Target, DUF7344 domain-containing protein from Haloarculaceae: MDNTESVQDAATEIESRLSALLHALRALRRRRVVRLLDSSLSEDVVSTRWLARQVAGTENETAPVHATSKQYKNVYNALSQTHLPTLSNANIIVYDPQRQEVRSGPALRLAVLLLDITEPTIEVFYT

Starting minibinder: MTLKEKIETLEEAVRKIEKYIKENPVKSIYSFDGVIEQILKALAEGFKESIKILKKELKKEEAN

Modelled complex:
């Protein structure tokens, strides 16, 4: 194996990791999860149930305790089956599907930074 | 947004970028983290140029 193939393998891995990070942040629901974990003081383990209640409340413009059982279960199923695995694949979170627990991953701080610099910058240039 | 608000928003973004770079030192420029750091540095530089322009405009408004 020559040096050119090894360099191309490293570049492919970098591109793959960047693609996974950007893909993970495309969905509003996943961005809300990122923000919730950032505000929950980093080292805490949170449950999928807690995340689903927070998200269901926000999506329905109500307190988490006032979201209906159906609203909550819809969010819970989407988080556990799709969004948490997607965030975990991007290293933004550490997701334990057996325990339904979530904690910060090594890319969470970068994900938060990207949101923090992109959302307000849009307002500067377009308002 | 007022000129002052635009300046403050961009200054906050630069501060957050620079804090992240300081807290996440890169060991190899040929890694994912190295690529990210170069992108962040370029963004911070661009924001600083925009801040410079906006501060000149603010001074013009305050002088009138």
């Amino acid at each position: 194996m020559d040096n050119t193939e090894s360099v191309q393998d490293a570049a492919t891995e970098i591109e793959s990791r960047l693609s996974a990070l950007l893909h993970a942040l495309r969905a509003l629901r996943r961005r809300r999860v990122v923000r919730l974990l950032d505000s929950s003081l980093s080292e805490d383990v949170v449950s999928t149930r807690w995340l689903a209640r927070q998200v269901a409340g926000t999506e329905n413009e109500t307190a988490p305790v006032h979201a209906t059982s159906k609203q909550y279960k819809n969010v819970y199923n989407a988080l556990s089956q799709t969004h948490l695995p997607t965030l975990s694949n991007a290293n933004i979170i550490v997701y334990d599907p057996q325990r339904q627990e979530v904690r910060s991953g090594p890319a969470l701080r970068l994900a938060v930074l990207l949101l923090d610099i992109t959302e307000p910058t849009i307002e500067v240039f377009y308002t | 947004m007022t000129l002052k608000e635009k300046i403050e928003t961009l200054e906050e973004a630069v501060r957050k970028i620079e804090k992240y770079i300081k807290e996440n030192p890169v060991k190899s420029i040929y890694s994912f983290d190295g690529v990210i750091e170069q992108i962040l540095k370029a963004l911070a530089e661009g924001f600083k140029e925009s801040i410079k322009i906006l501060k000149k405009e603010l001074k013009k408004e305050e002088a009138n």

All complexes were computer models, and every binding outcome was predicted from them rather than measured.

## Variant 1

The binder edits p.Leu3Tyr, p.Lys4Arg and p.Glu23Asp lay in helix 1. Leu3 and Lys4 made no lasting target contact, while Glu23 formed a salt bridge with target Arg109. In summary, the predicted change was neutral. Asp23, probably too short, lost the bridge, which thus appeared dispensable. Only improvements were carried forward, so the starting design remained the template, the best design so far.

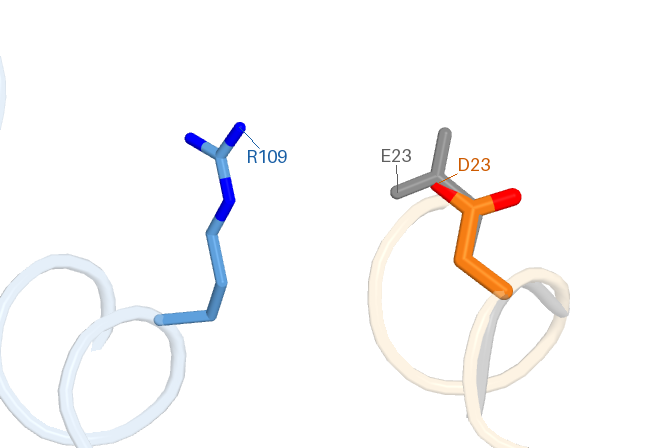
The p.Glu23Asp edit near target Arg109, with the old side chain gray, the new one orange and the target blue. Throughout, dashed lines are the polar contacts of just the one model drawn; some don't hold up in repeat predictions, and the text doesn't count them.

## Variant 2

Here p.Leu3Tyr was joined by p.Ala42Gly and p.Leu54Phe in helix 2. None of the old residues consistently touched the target. For this binder, the edits were predicted to help binding, and the variant became the template. Phe54 reached target Val124, binder Ser50 met target Phe125, and binder Lys6 gained a hydrogen bond to the target Val124 backbone. Tyr3 and Gly42 stayed uninvolved, so the larger hydrophobic ring at position 54 was the likeliest contributor, though it was not tested alone.

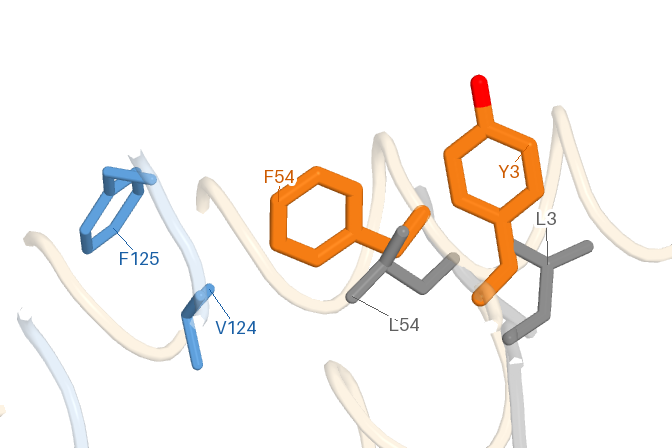
The p.Leu54Phe and p.Leu3Tyr edits with target Val124 and Phe125.

## Variant 3

The edits were p.Met1Tyr, p.Thr9Ser and p.Ser50Val. N-terminal Met1 lay against target Glu123 and Val124, Thr9 in helix 1 against target Pro120 and Val124, and Ser50 against target Phe125. With these edits present, the binder's hold was expected to loosen greatly. Val50 kept its contact, but Tyr1 lost target Val124, Ser9 only grazed its partners, and binder Phe47 left target Thr121. Thinner hydrophobic cover around target Val124 was a plausible cause.

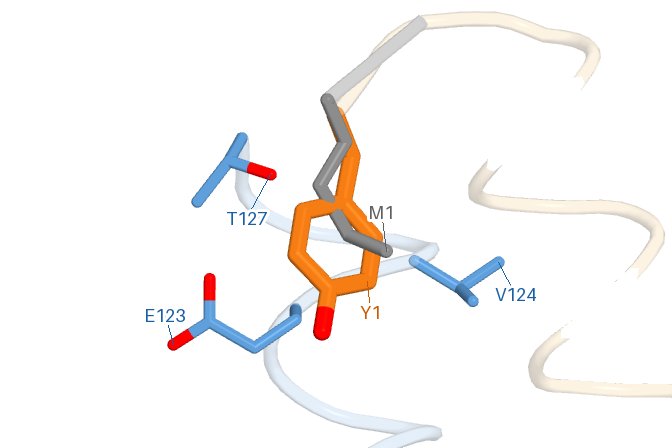
The p.Met1Tyr edit with target Glu123, Val124 and Thr127.

## Variant 4

This variant combined p.Met1Glu, p.Ser31Phe and p.Phe47His. Met1 touched target Glu123 and Val124, loop residue Ser31 brushed target Ile14, and Phe47 in helix 2 rested on target Thr121. After the edits, predicted affinity was far lower. Glu1 disengaged, perhaps repelled by target Glu123, and Phe31 added no real packing. The more polar His47 met target Phe125 instead of Thr121, while binder Ser50 lost target Phe125.

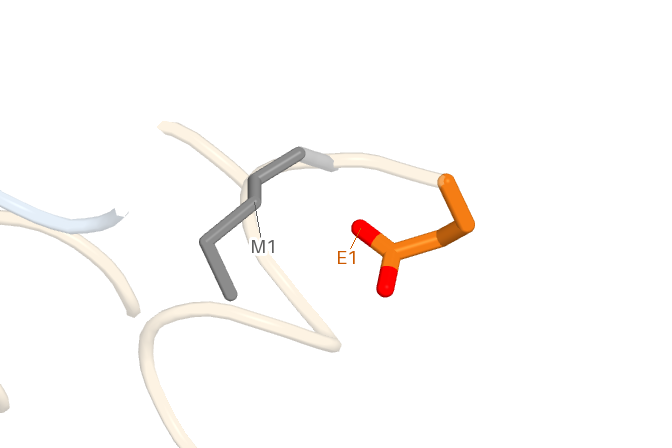
The p.Met1Glu edit, with the old binder laid onto the new pose and no target residue near enough to draw.

## Variant 5

The edits p.Met1Leu, p.Lys6Val and p.Thr9Phe replaced three residues that packed against target Val124. Met1 also touched target Glu123 and Thr9 target Pro120, while Lys6, in helix 1, hydrogen-bonded to the backbone of target Val124 and Thr127. The variant was expected to bind far less avidly than the template. Leu1 kept only target Val124, Val6 could not form the side-chain hydrogen bonds, and Phe9 lay on target Pro120 and Thr121. Binder Leu10, Phe47 and Ser50 also lost contacts, suggesting that this end of the interface had been unseated.

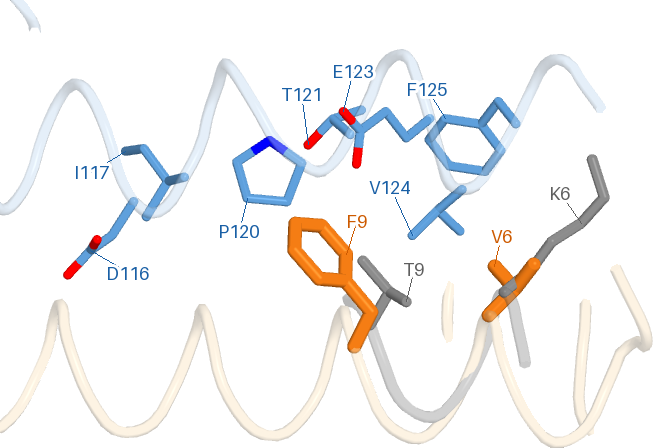
The p.Thr9Phe and p.Lys6Val edits with target residues including Pro120, Thr121 and Val124.

## Variant 6

The edits were p.Met1Asp, p.Ile17Leu and p.Phe32His. Met1 touched target Glu123 and Val124, Ile17 in helix 1 touched target Ile117, and Phe32 in helix 2 packed against target Ile14, Arg17, Leu18 and Leu110. The predicted binding advantage went to the template by a wide margin. Leu17 added target Leu113, but Asp1 disengaged and His32 traded both target leucines for Glu13. Histidine probably suited this hydrophobic patch poorly.

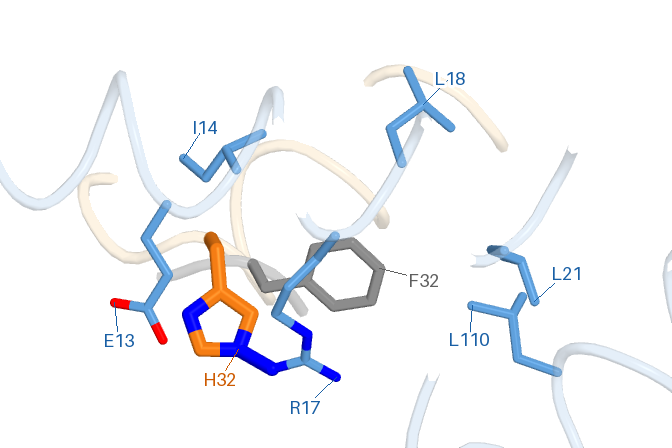
The p.Phe32His edit with target residues including Ile14, Arg17, Leu18 and Leu110.

## Variant 7

This variant carried p.Lys16Gln, p.Leu40Met and p.Ser50Asn. Lys16 in helix 1 packed and formed a salt bridge with target Asp116, while in helix 2, Leu40 touched target Leu113 and Ser50 target Phe125. In summary, the prediction was a major setback. Met40 extended to target Leu114 and Ile117, and Asn50 kept its contact. Uncharged Gln16 barely reached target Asp116, so the missing charge pair may have outweighed the added packing.

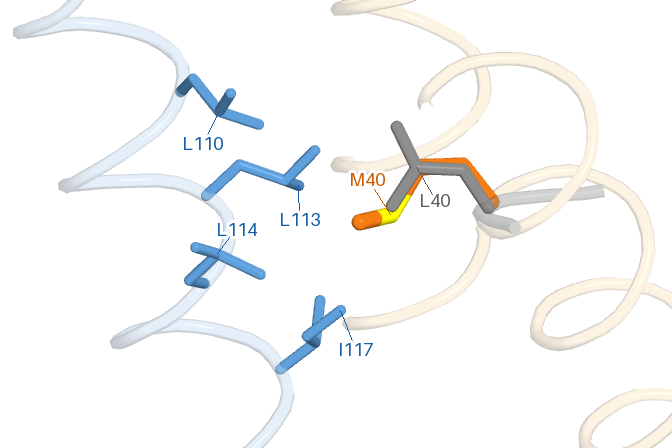
The p.Leu40Met edit with target Leu110, Leu113, Leu114 and Ile117.

## Variant 8

The edits were p.Leu10Tyr, p.Glu23Arg and p.Phe32Met. Leu10 in helix 1 touched target Thr121, Val124 and Phe125, Glu23 paired with target Arg109, and Phe32 covered the patch around target Leu18. For this binder, the edits were predicted to hinder binding severely. Tyr10 lost target Phe125, Arg23 placed a like charge beside target Arg109, and Met32 lost target Leu18 and Leu110. Binder Lys6 also gave up its bond to target Val124. Any of these could have contributed.

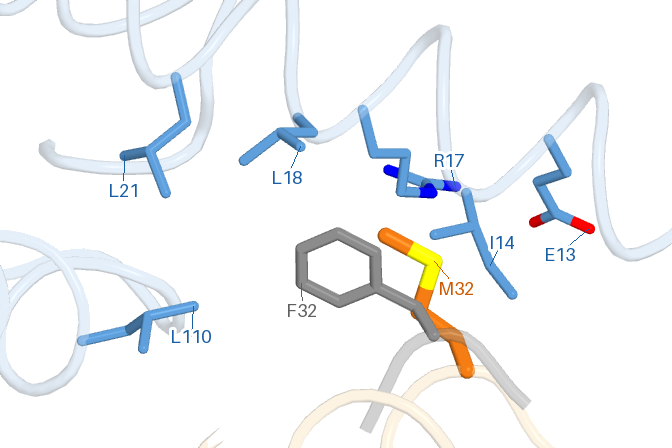
The p.Phe32Met edit with target residues including Glu13, Ile14, Leu18 and Leu110.

## Variant 9

This variant combined p.Ile17Leu, p.Tyr20Phe and p.Phe32Ile. Ile17 touched target Ile117, Tyr20 in helix 1 lay across target Arg109, Leu110 and Leu113, and Phe32 occupied its hydrophobic patch. With these edits present, the modelled hold loosened sharply. Phe20 preserved the tyrosine's contacts and Leu17 added target Leu113, whereas Ile32 missed target Leu18 and Leu110. This suggested that position 32 needed reach and shape as well as hydrophobicity.

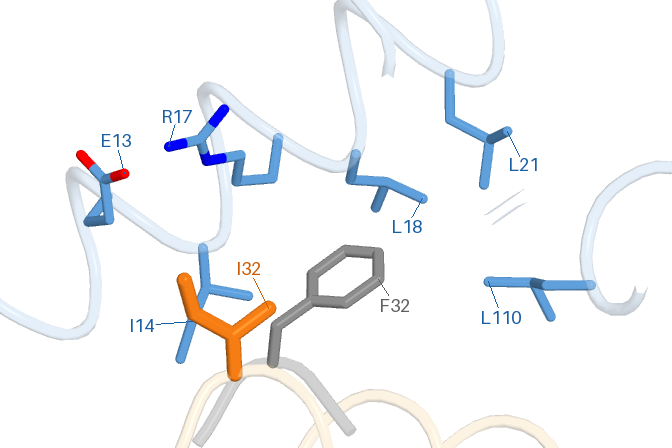
The p.Phe32Ile edit with target residues including Arg17, Leu18 and Leu110.

## Variant 10

Here p.Phe32Ile accompanied p.Ile17Met and p.Phe47Pro. The old residues touched the patch around target Leu18, target Ile117 and target Thr121, respectively. After the edits, computed affinity was much lower. Met17 added target Leu113, Ile32 again missed target Leu18 and Leu110, and Pro47 made only glancing contact. Proline, lacking a backbone hydrogen-bond donor, may also have distorted helix 2. A new salt bridge from binder Asp33 to target Arg17 did not make up the difference.

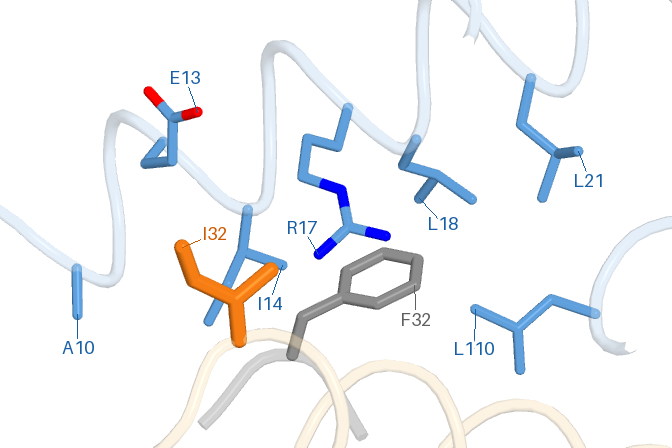
The p.Phe32Ile edit with target residues including Glu13, Ile14, Arg17 and Leu110.

## Variant 11

The edits were p.Lys22Ala, p.Tyr30Phe and p.Leu43Ile. Lys22 in helix 1 had no stable target partner, loop residue Tyr30 brushed target Ala10 and Ile14, and Leu43 in helix 2 touched target Ile117. The variant was expected to bind more avidly than the template, and replaced it. Ala22 remained uninvolved, Phe30 still grazed target Ile14, and Ile43 kept target Ile117. Binder Phe47 gained target Phe125, hinting at better seating of helix 2, but the edited residues' own contacts did not explain the gain.

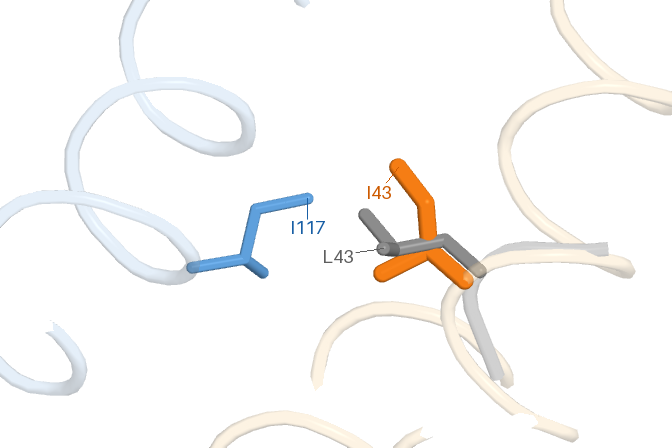
The p.Leu43Ile edit with target Ile117.

## Variant 12

This variant carried p.Lys6His, p.Phe32Asp and p.Leu40Tyr. Lys6 bonded to the backbone of target Val124 and Thr127, Phe32 covered the patch around target Leu18, and Leu40 touched target Leu113. The predicted comparison strongly favored the template. No reliable binding arrangement emerged, so new contacts could not be assigned. Placing a carboxylate on a hydrophobic patch was one likely penalty.

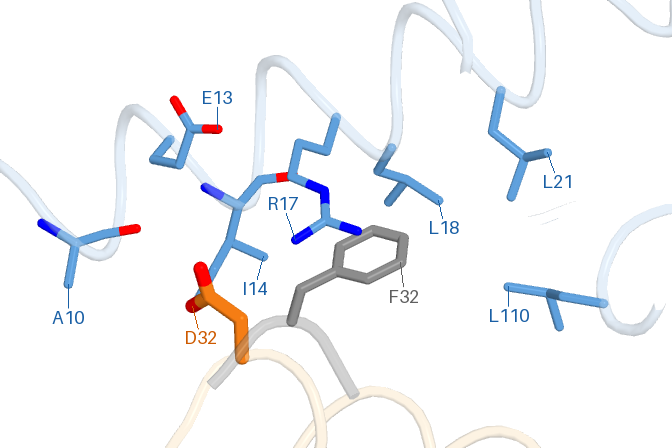
The p.Phe32Asp edit laid onto the template's pose, near target Ile14, Arg17, Leu18 and Leu110.

## Variant 13

The edits were p.Tyr20Val, p.Ile36Tyr and p.Leu40Tyr. Tyr20 spanned target Arg109, Leu110 and Leu113, while in helix 2, Ile36 touched target Leu110 and Leu40 target Leu113. In summary, a large setback was predicted. The binder's placement was uncertain. Valine may have covered too little surface, while the new tyrosines may have crowded the target leucines.

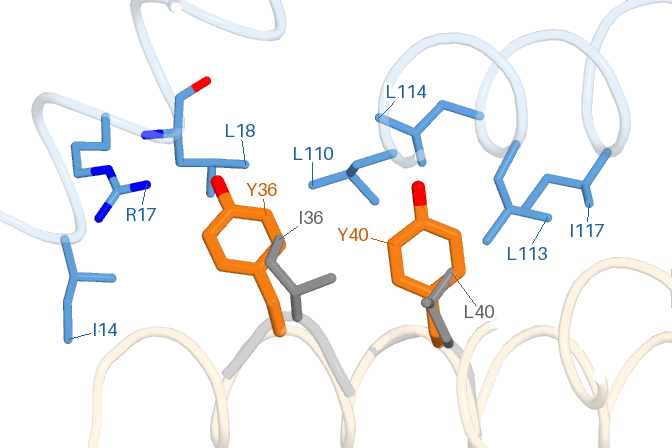
The p.Leu40Tyr and p.Ile36Tyr edits laid onto the template's pose, near target Leu110, Leu113 and Leu114.

## Variant 14

This variant combined p.Tyr20Arg, p.Glu23Asp and p.Phe32Met. Tyr20 and Glu23 both engaged target Arg109, and Tyr20 and Phe32 both touched target Leu110. For this binder, the edits were predicted to hinder binding greatly. The model gave no trustworthy pose. Since Asp23 had been tolerated in variant 1, suspicion fell on removing both aromatic rings and introducing a positive charge near target Arg109.

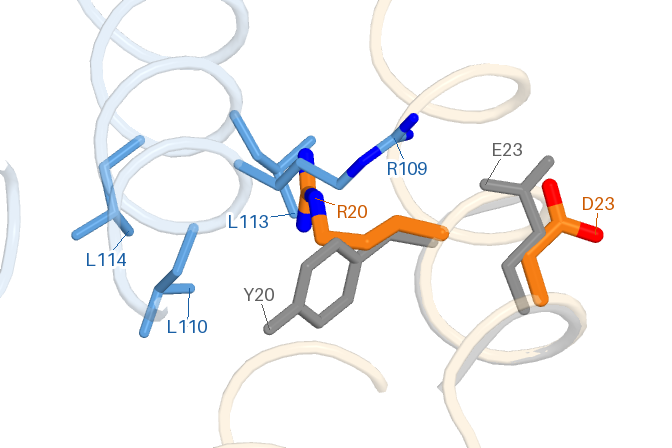
The p.Tyr20Arg and p.Glu23Asp edits laid onto the template's pose, near target Arg109, Leu110 and Leu113.

## Variant 15

The edits were p.Lys6Glu, p.Tyr20Ile and p.Ile36Lys. Lys6 hydrogen-bonded to the target backbone, and Tyr20 and Ile36 shared target Leu110. With these edits present, the hold was expected to weaken drastically. The complex could not be modelled with confidence. Glutamate cannot donate hydrogen bonds as lysine does, and Lys36 probably brought charge onto a hydrophobic surface just as the ring at position 20 was removed.

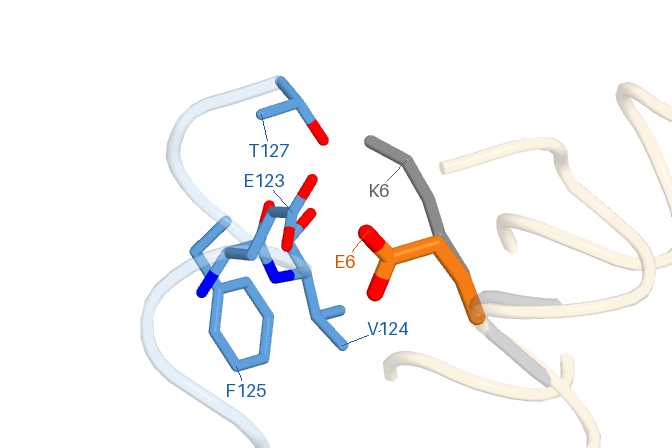
The p.Lys6Glu edit laid onto the template's pose, near target Glu123, Val124, Phe125 and Thr127.

## Variant 16

This variant carried p.Ile29Pro, p.Ser50Asp and the reversion p.Phe54Leu. Loop residue Ile29 made no persistent target contact, Ser50 touched target Phe125, and Phe54 touched target Val124 and Phe125. After the edits, predicted affinity was far lower. Pro29 stayed uninvolved, Asp50 scarcely met target Phe125, and Leu54 disengaged. Binder Lys6 lost its bond to target Val124, and binder Leu10 left target Phe125. This mirrored variant 2 and supported a role for Phe54, although the charge at position 50 or the proline could also have mattered.

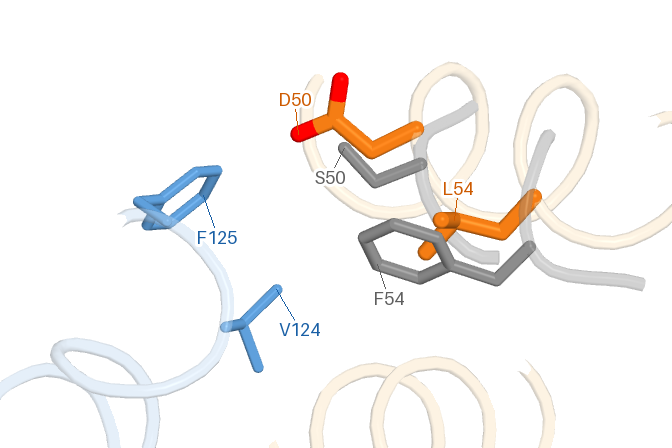
The p.Phe54Leu and p.Ser50Asp edits with target Val124 and Phe125.

## Variant 17

The edits were p.Met1Trp, p.Phe32Leu and p.Phe47Ile. Met1 touched target Glu123 and Val124, Phe32 covered the patch around target Leu18, and Phe47 touched target Thr121 and Phe125. The variant was expected to bind much less avidly than the template. Trp1 kept its partners, but Leu32 lost target Leu18 and Leu110, and Ile47 made no steady contact. The smaller aliphatic side chains apparently could not reach as far as the rings.

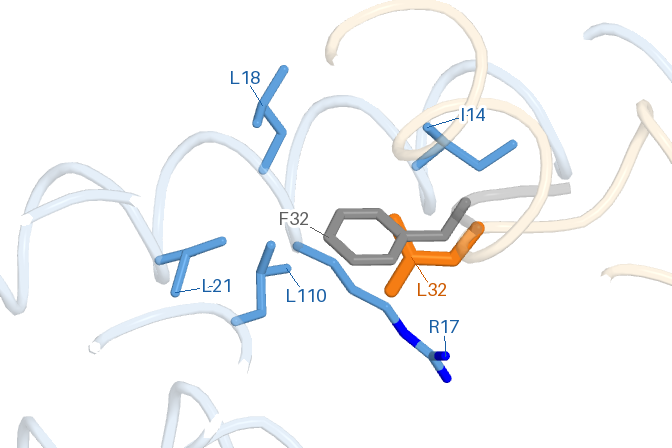
The p.Phe32Leu edit with target Ile14, Arg17, Leu18, Leu21 and Leu110.

## Variant 18

This variant combined p.Ala13Val, p.Leu40Phe and p.Phe47Leu. Ala13 in helix 1 touched target Ile117, Leu40 target Leu113, and Phe47 target Thr121 and Phe125. The predicted advantage went to the template. Val13 added target Pro120, and Phe40 added target Leu110, Leu114 and Ile117. However, Leu47 only brushed target Thr121, binder Leu10 lost that residue, and binder Lys6 lost its backbone bonds. Extra central bulk or the missing ring may have loosened this end of the interface.

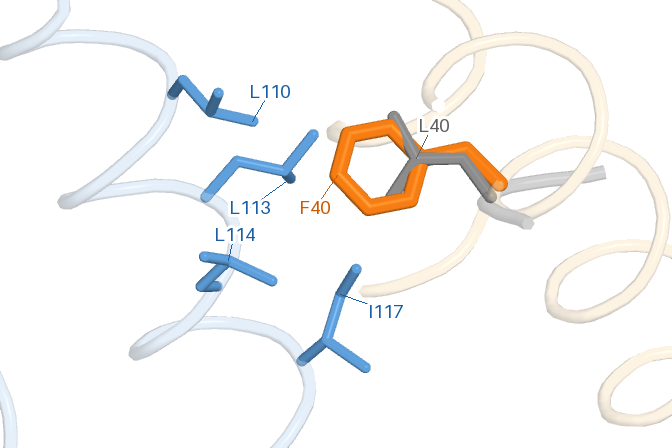
The p.Leu40Phe edit with target Leu110, Leu113, Leu114 and Ile117.

## Final design and target preferences

Variant 11 was the overall best, with a confidently modelled interface and far better predicted binding than the start. It carried p.Leu3Tyr, p.Lys22Ala, p.Tyr30Phe, p.Ala42Gly, p.Leu43Ile and p.Leu54Phe.

Final sequence: MTYKEKIETLEEAVRKIEKYIAENPVKSIFSFDGVIEQILKGIAEGFKESIKIFKKELKKEEAN

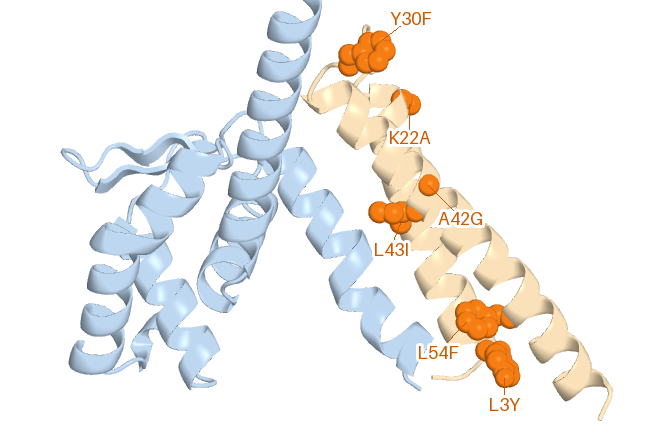
The final complex, with the target pale blue, the binder pale orange and side chains differing from the start as orange spheres.

Because edits came in groups, preferences at single positions remained inferences. The predictions favored aromatic side chains at both ends of a largely hydrophobic interface. At one end, binder Phe32 spanned target Ile14, Arg17, Leu18 and Leu110, and every variant replacing it fared far worse. At the other, binder Phe47 and Phe54 covered target Thr121, Val124 and Phe125, supported by hydrophobic Met1 and Leu10 and by small, uncharged Thr9 and Ser50.

Between them, the models favored a ring at binder position 20 and compact aliphatic residues at 13, 17, 36, 40 and 43, facing target Leu110, Leu113 and Ile117. They also favored lysine at binder position 6, for the target backbone, and at 16, for target Asp116, whereas the salt bridge from binder Glu23 seemed optional.

The predictions argued against shrinking the aromatic anchors, putting charge on hydrophobic patches or near like charges, placing proline in helix 2, and gaining central contacts at the expense of those at the ends.